This site on a DUF4440 domain-containing protein from Bacteroidota posed a mixed chemical problem: small hydrophobic patches lay among polar groups and charges of both signs, spread over helix and strands. All structures and binding outcomes described here were computer predictions, not measurements.

Target sequence: MTKTIFICLYFICILCSCNTTPDPAQIDKWKQEIVNAEHAFAKLVSEEGIHKGFTTFAADDAVLMRNNQFIAGKSAIDTLYNGTNATNLQWAPDFVDVSASGDLGYTYGSFTVTSVDSTGNTIENRGVFHTVWQRQADGTWKYVWD

Starting antibody Fv: VH: EVQLVQSGAEVKKPGASVKVSCKASGYTFFLRILYWVRQAPGQGLEWIGEINPGDGKTNFNEKFKSRATLTVDTSTSTAYLELSSLRSEDTAVYYCARDFPTGYWGQGTLVTVSS VL: DIQMTQSPSSLSASVGDRVTITCKASQNISLLLAWFQQKPGKAPKGLIRSAAILESGVPSRFSGSGSGTDFTLTISSLQPEDFATYYCQQQRKTPYTFGQGTKVEIK

Here is the predicted structure of the unmutated complex.
Amino acid sequence: MTKTIFICLYFICILCSCNTTPDPAQIDKWKQEIVNAEHAFAKLVSEEGIHKGFTTFAADDAVLMRNNQFIAGKSAIDTLYNGTNATNLQWAPDFVDVSASGDLGYTYGSFTVTSVDSTGNTIENRGVFHTVWQRQADGTWKYVWD
Amino acid sequence: EVQLVQSGAEVKKPGASVKVSCKASGYTFFLRILYWVRQAPGQGLEWIGEINPGDGKTNFNEKFKSRATLTVDTSTSTAYLELSSLRSEDTAVYYCARDFPTGYWGQGTLVTVSS
Amino acid sequence: DIQMTQSPSSLSASVGDRVTITCKASQNISLLLAWFQQKPGKAPKGLIRSAAILESGVPSRFSGSGSGTDFTLTISSLQPEDFATYYCQQQRKTPYTFGQGTKVEIK
Repeated sequence: MTKTIFICLYFICILCSCNTTPDPAQIDKWKQEIVNAEHAFAKLVSEEGIHKGFTTFAADDAVLMRNNQFIAGKSAIDTLYNGTNATNLQWAPDFVDVSASGDLGYTYGSFTVTSVDSTGNTIENRGVFHTVWQRQADGTWKYVWD
Repeated sequence: EVQLVQSGAEVKKPGASVKVSCKASGYTFFLRILYWVRQAPGQGLEWIGEINPGDGKTNFNEKFKSRATLTVDTSTSTAYLELSSLRSEDTAVYYCARDFPTGYWGQGTLVTVSS
Repeated sequence: DIQMTQSPSSLSASVGDRVTITCKASQNISLLLAWFQQKPGKAPKGLIRSAAILESGVPSRFSGSGSGTDFTLTISSLQPEDFATYYCQQQRKTPYTFGQGTKVEIK
């Protein structure tokens, strides 16, 4: 035991470079954290609107892809959604996965959004979301791609 | 197929507690929030509270906050509602439901509180 | 909390009638309103989400309208299976409150 500990200090450095298998319980905990962030995001959108939700959960350098254009950076996302009239956006994840280091993860699922167009007609847009989440320095999760 | 299967009917005396279970299947349990609704005989639907299975965090209707406890067991994909200090007006059918979409409800559990 | 008030509390109607049920929220809930149908001894069944969008398998005689605080459920031609109690629910913020219900009875 004691001889193994001293030899393991050298071999732990070598073995750590070869060991890429994280603890399954830790992976599950990180997946749960990402899903929790997704639910908090959806709840904030329902309670405070798309503008508040998407700016709160954006990383500083987050990117949205909308209408085949990249909206890059939290400031641009804030400007994009200022004055938005979309009134109902609902979603939940059907899948989550996370990196072995727990620094990056992604979700996908389906969403619905309902709004009223300029002619007064109700429009429903349905689709699939794919969100990439990044762990921040404070341990919270923010989206970097959506 | 998504299913929510609840525990059987209960008869309790005033002052007791009851614990109703809701076993989920057909989806990954921690991905969706579950909530509880009750309906007293001849009365309307009353939202009790919700639980996020991923972190155990809850939100309650203030009416129930002091007496209701929501928990989950992720290893068995089961949610629980415990209601303490029972009164006769707590006689109701208790439902679990998955958050959106709202079409997934348990079959209901009748809890009867009588002396 | 957001209070939901349905009107009427009950109504009597005949097969083929047009039935209208209203639901009023105490504050703006945007389009975040659902309608449920409940038959005796059964769990509620979702009819409409987002104020106006029919759930899968719901007959086209059901329709919803409204936004903000005032919402309407309409059954264009009442069928025998539509005699039930109907509930609205706001889904904007917790607690996700229900209206008191509207019982639709045979005349």

Numbering ran sequentially along each chain. Binder residues are marked VH or VL, and all others are the target's. Each variant was compared with its parent, the best design up to that point.

## Variant 1: VH 33

This variant put arginine in place of VH Ile33, a CDR-H1 residue resting against target His39. In its presence, predicted binding appeared greatly diminished, and the parent stayed. The arginine found no stable partner, the binder shifted, and CDR-L3 lost contacts with Ser46 and Glu47. A long, charged side chain probably fitted poorly beside the histidine ring.

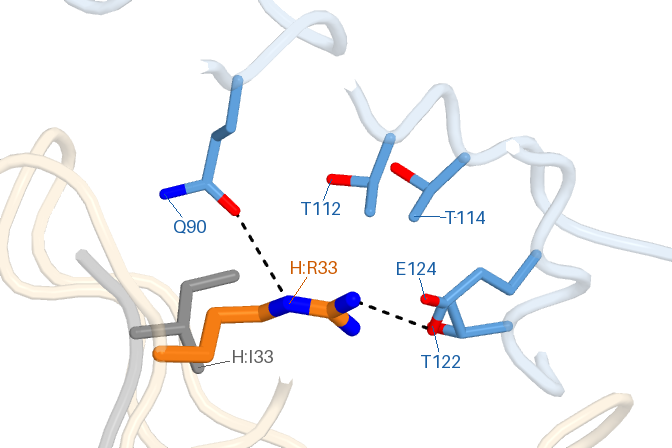
Arginine (orange) in place of VH Ile33 (gray, old binder overlaid on the new pose), with target Gln90, Thr112, Thr114 and Glu124 in blue. These views use one predicted model apiece and draw its polar contacts as dashes; the discussion ignores those that don't recur across predictions.

## Variant 2: VL 49 and 94

Lysine went in place of VL Arg49, and phenylalanine in place of VL Thr94. The framework arginine had formed a salt bridge with target Glu124 near Arg126, while the threonine grazed Lys43 and Glu47. The pair was predicted to reduce affinity sharply and was discarded. No reliable binding arrangement emerged, and neither mutation could be blamed individually.

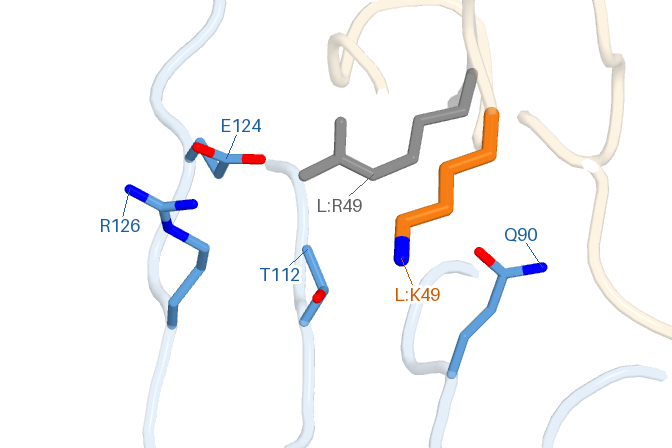
Lysine in place of VL Arg49, with target Gln90, Thr112, Glu124 and Arg126.

## Variant 3: VH 100 and VL 96

Alanine in place of VH Phe100 came with isoleucine in place of VL Tyr96. The phenylalanine had brushed target Gln90 and Ala92, and the tyrosine had hydrogen-bonded to Lys43. The computed call was worse, so the parent remained. Neither new residue kept a consistent contact, and losing either ring could have been responsible.

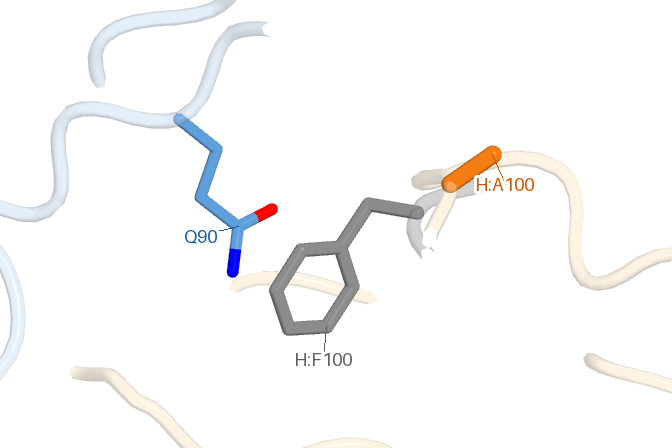
Alanine in place of VH Phe100, with target Gln90.

## Variant 4: VH 32

Proline went in place of VH Arg32, which had touched target Ala92, hydrogen-bonded to the Pro93 backbone and formed a salt bridge with Asp94. The variant was dropped, with far weaker modelled binding. It had no dependable pose, possibly because proline, with its constrained backbone and missing amide hydrogen, distorted CDR-H1.

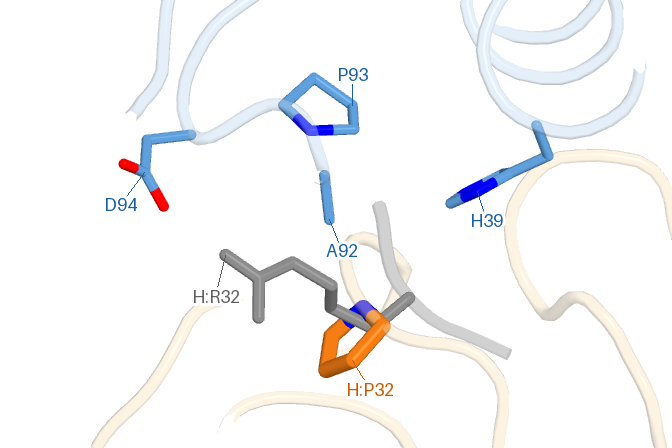
Proline in place of VH Arg32, overlaid on the parent's pose, with target His39, Ala92, Pro93 and Asp94.

## Variant 5: VH 33 and 52

Leucine went in place of both VH Ile33, which lay against target His39, and VH Asn52, which hydrogen-bonded to Asn36 from CDR-H2. With these introduced, predicted affinity rose, and the variant became the parent.

VH Leu33 still met His39, while VH Leu52 spread across Val35, Asn36 and His39. The VH Gly54 backbone gained a hydrogen bond to Gln32, and VL Ile53 reached Thr122. Covering more of the helix plausibly outweighed one lost hydrogen bond, although this variant could not separate the two mutations.

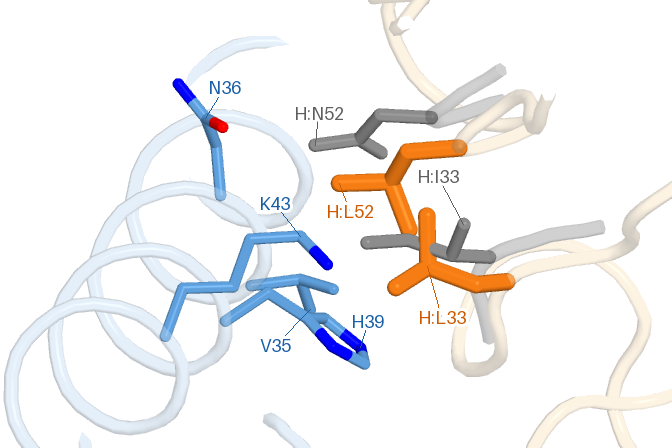
Leucines in place of VH Asn52 and VH Ile33, with target Val35, Asn36, His39 and Lys43.

## Variant 6: VL 30

Tyrosine went in place of VL Ser30, a CDR-L1 residue hydrogen-bonded to the backbone of target Thr87. With it, the binder was predicted to underperform the parent, which was retained. The ring leaned on Thr87 without making that bond, and VH Arg32 lost its bond to Pro93. Extra bulk apparently did not compensate for a well-placed small hydroxyl.

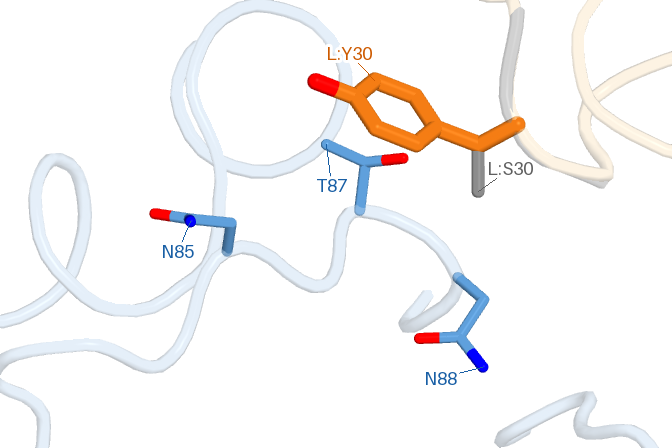
Tyrosine in place of VL Ser30, with target Asn85, Thr87 and Asn88.

## Variant 7: VH 50

This variant carried valine in place of VH Glu50, the salt-bridge partner of target Lys43. Modelled binding appeared severely diminished, and the mutation was set aside. No trustworthy pose was found. Valine likely left the lysine at the interface without a countercharge.

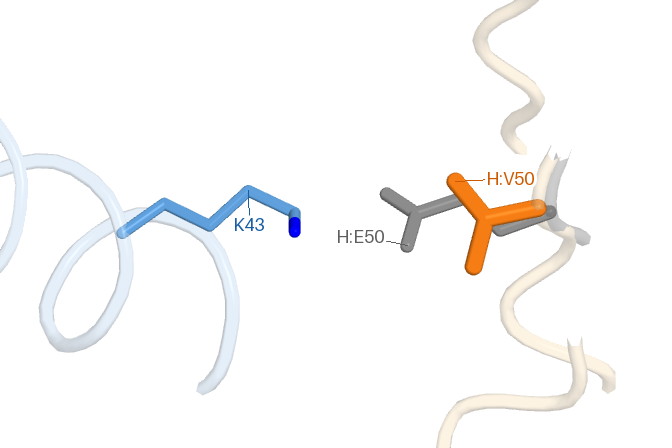
Valine in place of VH Glu50, overlaid on the parent's pose, with target Lys43.

## Variant 8: VH 33

Isoleucine in place of VH Leu33, which contacted target His39, restored the starting residue. The reversion was predicted to enhance affinity and became the parent. The His39 contact persisted, and the VL Leu31 backbone gained a hydrogen bond to Asn88. Isoleucine's branching near the backbone may have fitted better. VH Leu52 was now the only difference from the start, so it earned the credit for the earlier gain.

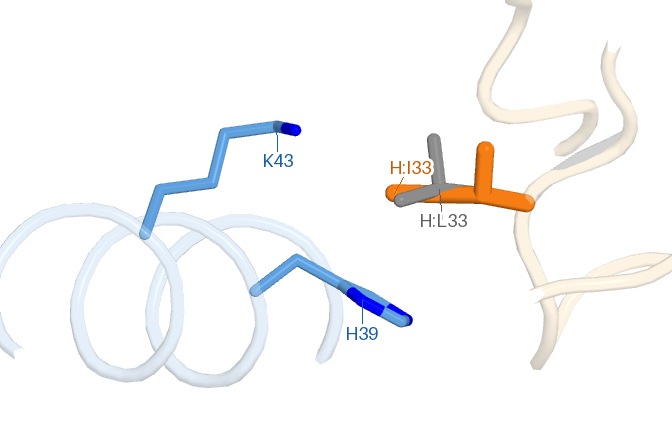
Isoleucine in place of VH Leu33, with target His39 and Lys43.

## Variant 9: VH 54 and VL 50

Proline went in place of VH Gly54, whose backbone bonded to target Gln32, and lysine in place of VL Ser50, which hydrogen-bonded to Asn88 and Thr114. The prediction came out far worse, and neither was kept.

The proline merely touched Gln32, while the lysine lay against Gln90 and Thr114 and bonded to Thr112. CDR-L1 also lost contacts with Asn88. Either mutation could have done the harm, since both removed existing hydrogen bonds.

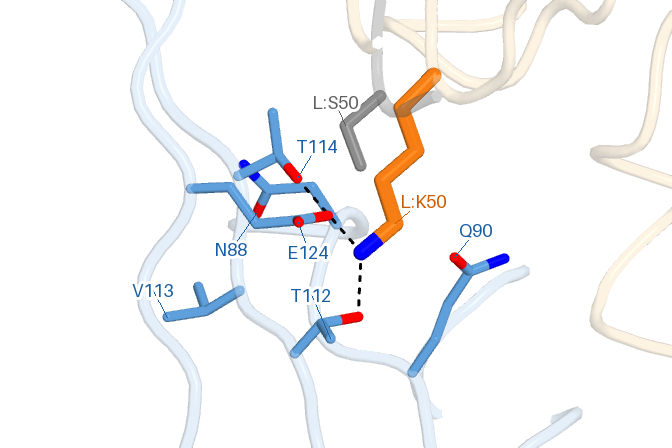
Lysine in place of VL Ser50, with target Asn88, Gln90, Thr112 and Thr114.

## Variant 10: VL 30

Tyrosine in place of VL Ser30 recurred in the newer parent, where the serine still bonded to the backbone of target Thr87. The variant was dropped for weaker predicted binding. This time the ring only skimmed Ser46, Asn85 and Asn88, and VL Leu31 lost its bond to Asn88. Both backgrounds suggested that the serine's hydrogen bond was worth more than a ring.

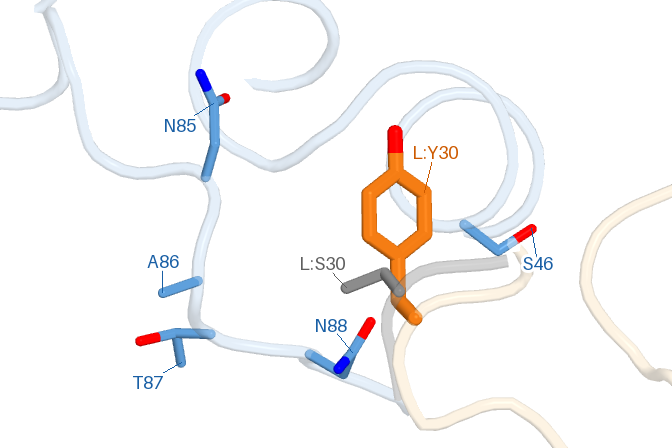
Tyrosine in place of VL Ser30, with target Ser46, Asn85, Thr87 and Asn88.

## Variant 11: VH 31

Histidine went in place of VH Leu31, which nestled among target Val35, Pro93, Asp94, Phe95 and Val96 and bonded to His39 through its backbone. With this mutation, computed affinity fell steeply, and the parent stood. No convincing pose remained. A flat, polar ring was probably ill-suited to this largely hydrophobic patch.

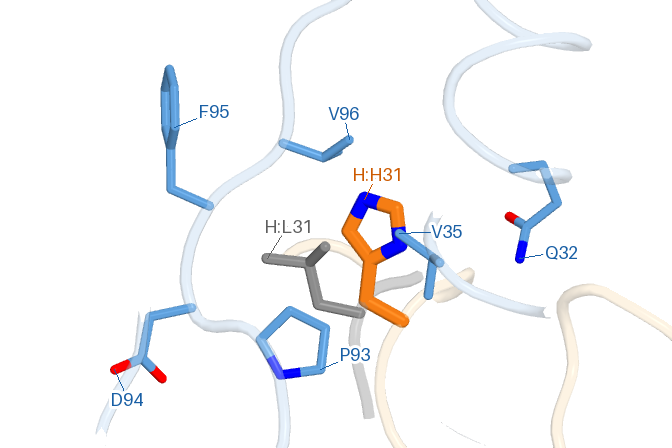
Histidine in place of VH Leu31, with target Val35, Pro93, Asp94, Phe95 and Val96.

## Variant 12: VH 32

Isoleucine went in place of VH Arg32, the partner of target Ala92, Pro93 and Asp94. The binder appeared to roughly match the parent in predicted affinity and did not replace it. Isoleucine made only glancing contact with His39, Ala92 and Pro93. The salt bridge thus seemed dispensable, which suggested that proline's earlier penalty arose from the backbone.

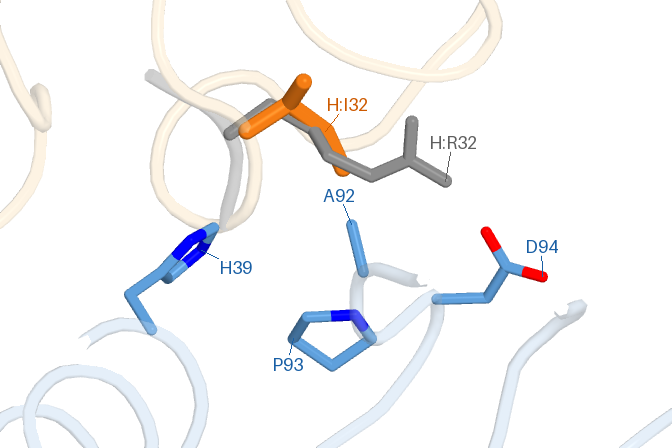
Isoleucine in place of VH Arg32, with target His39, Ala92, Pro93 and Asp94.

## Variant 13: VL 53

Tyrosine went in place of VL Ile53, a CDR-L2 residue lying on target Thr114 and Glu124. In its presence, predicted binding was much diminished, and the parent was kept. The tyrosine touched Glu124 and hydrogen-bonded to Arg126 but left Thr114. Elsewhere, a new bond to Ser46 came with lost contacts to Asn88, Pro93 and Phe95. The larger ring may have changed how the whole binder sat.

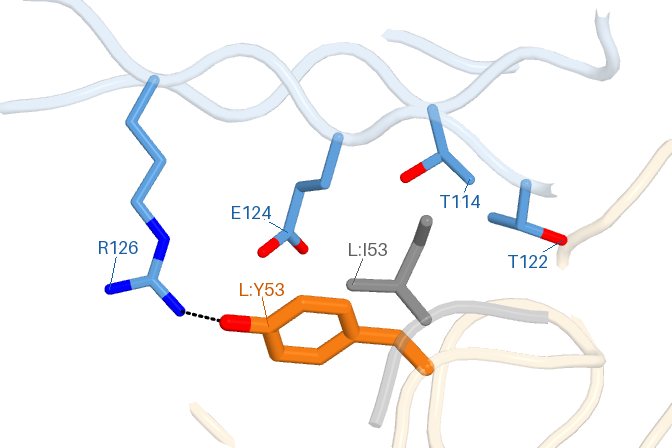
Tyrosine in place of VL Ile53, with target Thr114, Thr122, Glu124 and Arg126.

## Variant 14: VL 96

Phenylalanine in place of VL Tyr96 removed the CDR-L3 hydroxyl that bonded to target Lys43. It was predicted to reduce affinity greatly and was not carried forward. The ring scarcely reached Lys43, and VL Leu31 lost its bond to Asn88. A nonpolar ring may have screened the lysine from water while offering it no partner.

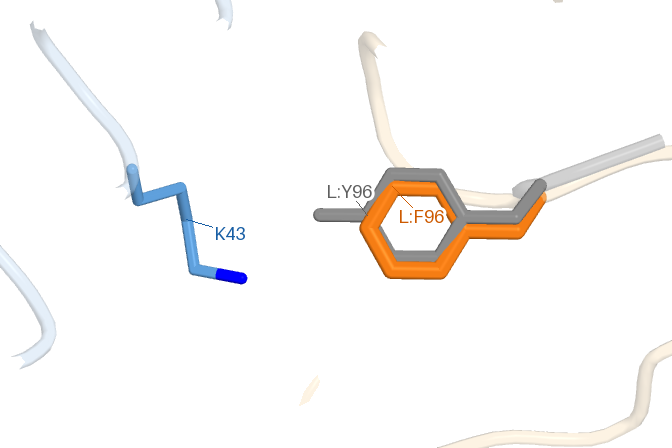
Phenylalanine in place of VL Tyr96, with target Lys43.

## Variant 15: VL 96

Asparagine in place of VL Tyr96 changed the same partner of target Lys43. The computed call was little or no difference, and the parent stayed. Asparagine made no lasting contact, and VL Leu31 again lost its bond to Asn88. The missing bonds therefore could not alone explain the phenylalanine result. A small polar residue perhaps let water reach the lysine.

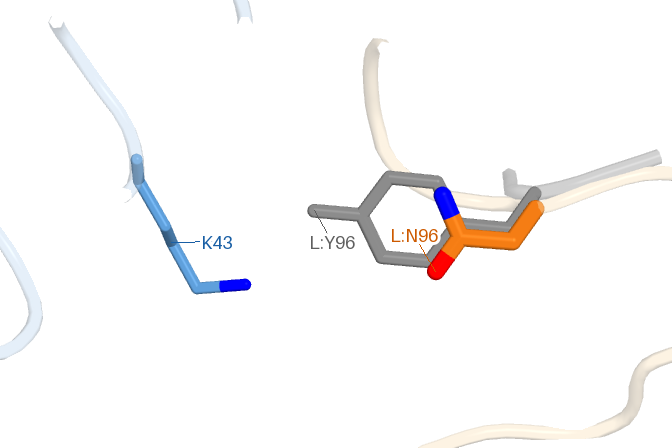
Asparagine in place of VL Tyr96, with target Lys43.

## Variant 16: VH 32

Lysine went in place of VH Arg32, which touched target Ala92 and bonded to Pro93 and Asp94. This variant was a keeper, predicted to bind better than the parent. Lysine preserved the hydrogen bond and salt bridge but gave up Ala92, while VH Leu31 left Phe95 and VL Leu31 lost its bond to Asn88. The contacts did not explain the gain.

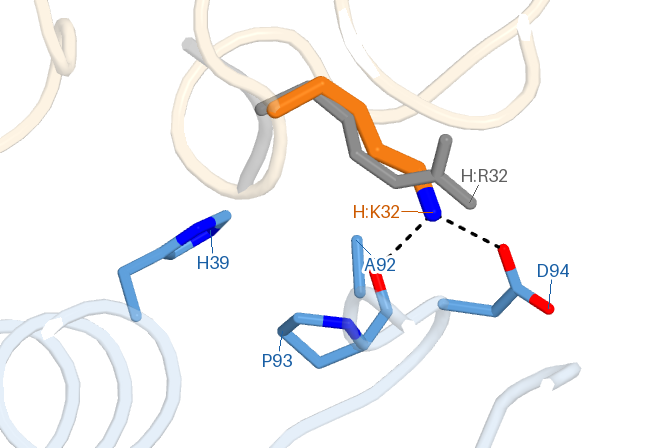
Lysine in place of VH Arg32, with target His39, Ala92, Pro93 and Asp94.

## What the predictions favored

Variant 16 was the best design overall, with far better predicted binding than the start. It carried lysine in place of VH Arg32 and leucine in place of VH Asn52.

Final sequence: VH: EVQLVQSGAEVKKPGASVKVSCKASGYTFFLKILYWVRQAPGQGLEWIGEILPGDGKTNFNEKFKSRATLTVDTSTSTAYLELSSLRSEDTAVYYCARDFPTGYWGQGTLVTVSS VL: DIQMTQSPSSLSASVGDRVTITCKASQNISLLLAWFQQKPGKAPKGLIRSAAILESGVPSRFSGSGSGTDFTLTISSLQPEDFATYYCQQQRKTPYTFGQGTKVEIK

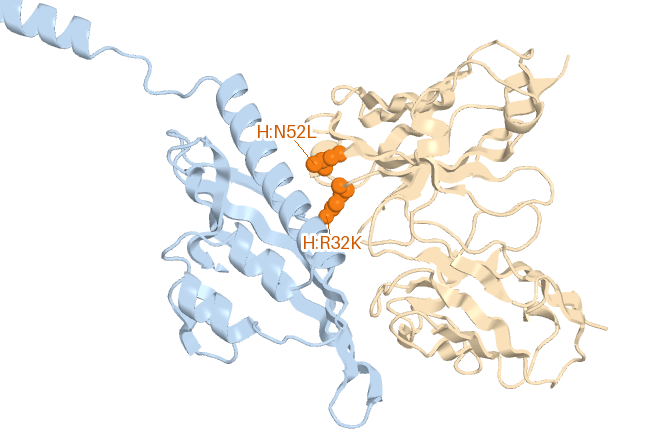
The final complex, with the target pale blue, the binder pale orange, and the changed side chains, VH Lys32 and VH Leu52, as orange spheres.

The predictions favored aliphatic side chains around target Val35 and His39, supplied by VH Leu31, VH Ile33 and VH Leu52. Beside Asp94, lysine did best at VH 32, although isoleucine matched arginine there. Target Lys43 appeared to want polar surroundings, with glutamate at VH 50 and tyrosine or asparagine at VL 96.

Along the strands and adjoining loop, the preferred design kept small hydrogen-bonding serines at VL 30 and VL 50, isoleucine at VL 53, VL Arg49 paired with Glu124, and VH Phe100 against Gln90, Trp91 and Phe111. Support for VL 49, VL 50 and VH 100 was less certain because they changed only in double mutants.

The predictions argued against histidine at VH 31, proline at VH 32, arginine at VH 33, valine at VH 50, phenylalanine at VL 96, and bulky tyrosines at VL 30 or VL 53. Overall, they favored matching each patch in shape and polarity over simply adding bulk or hydrogen bonds.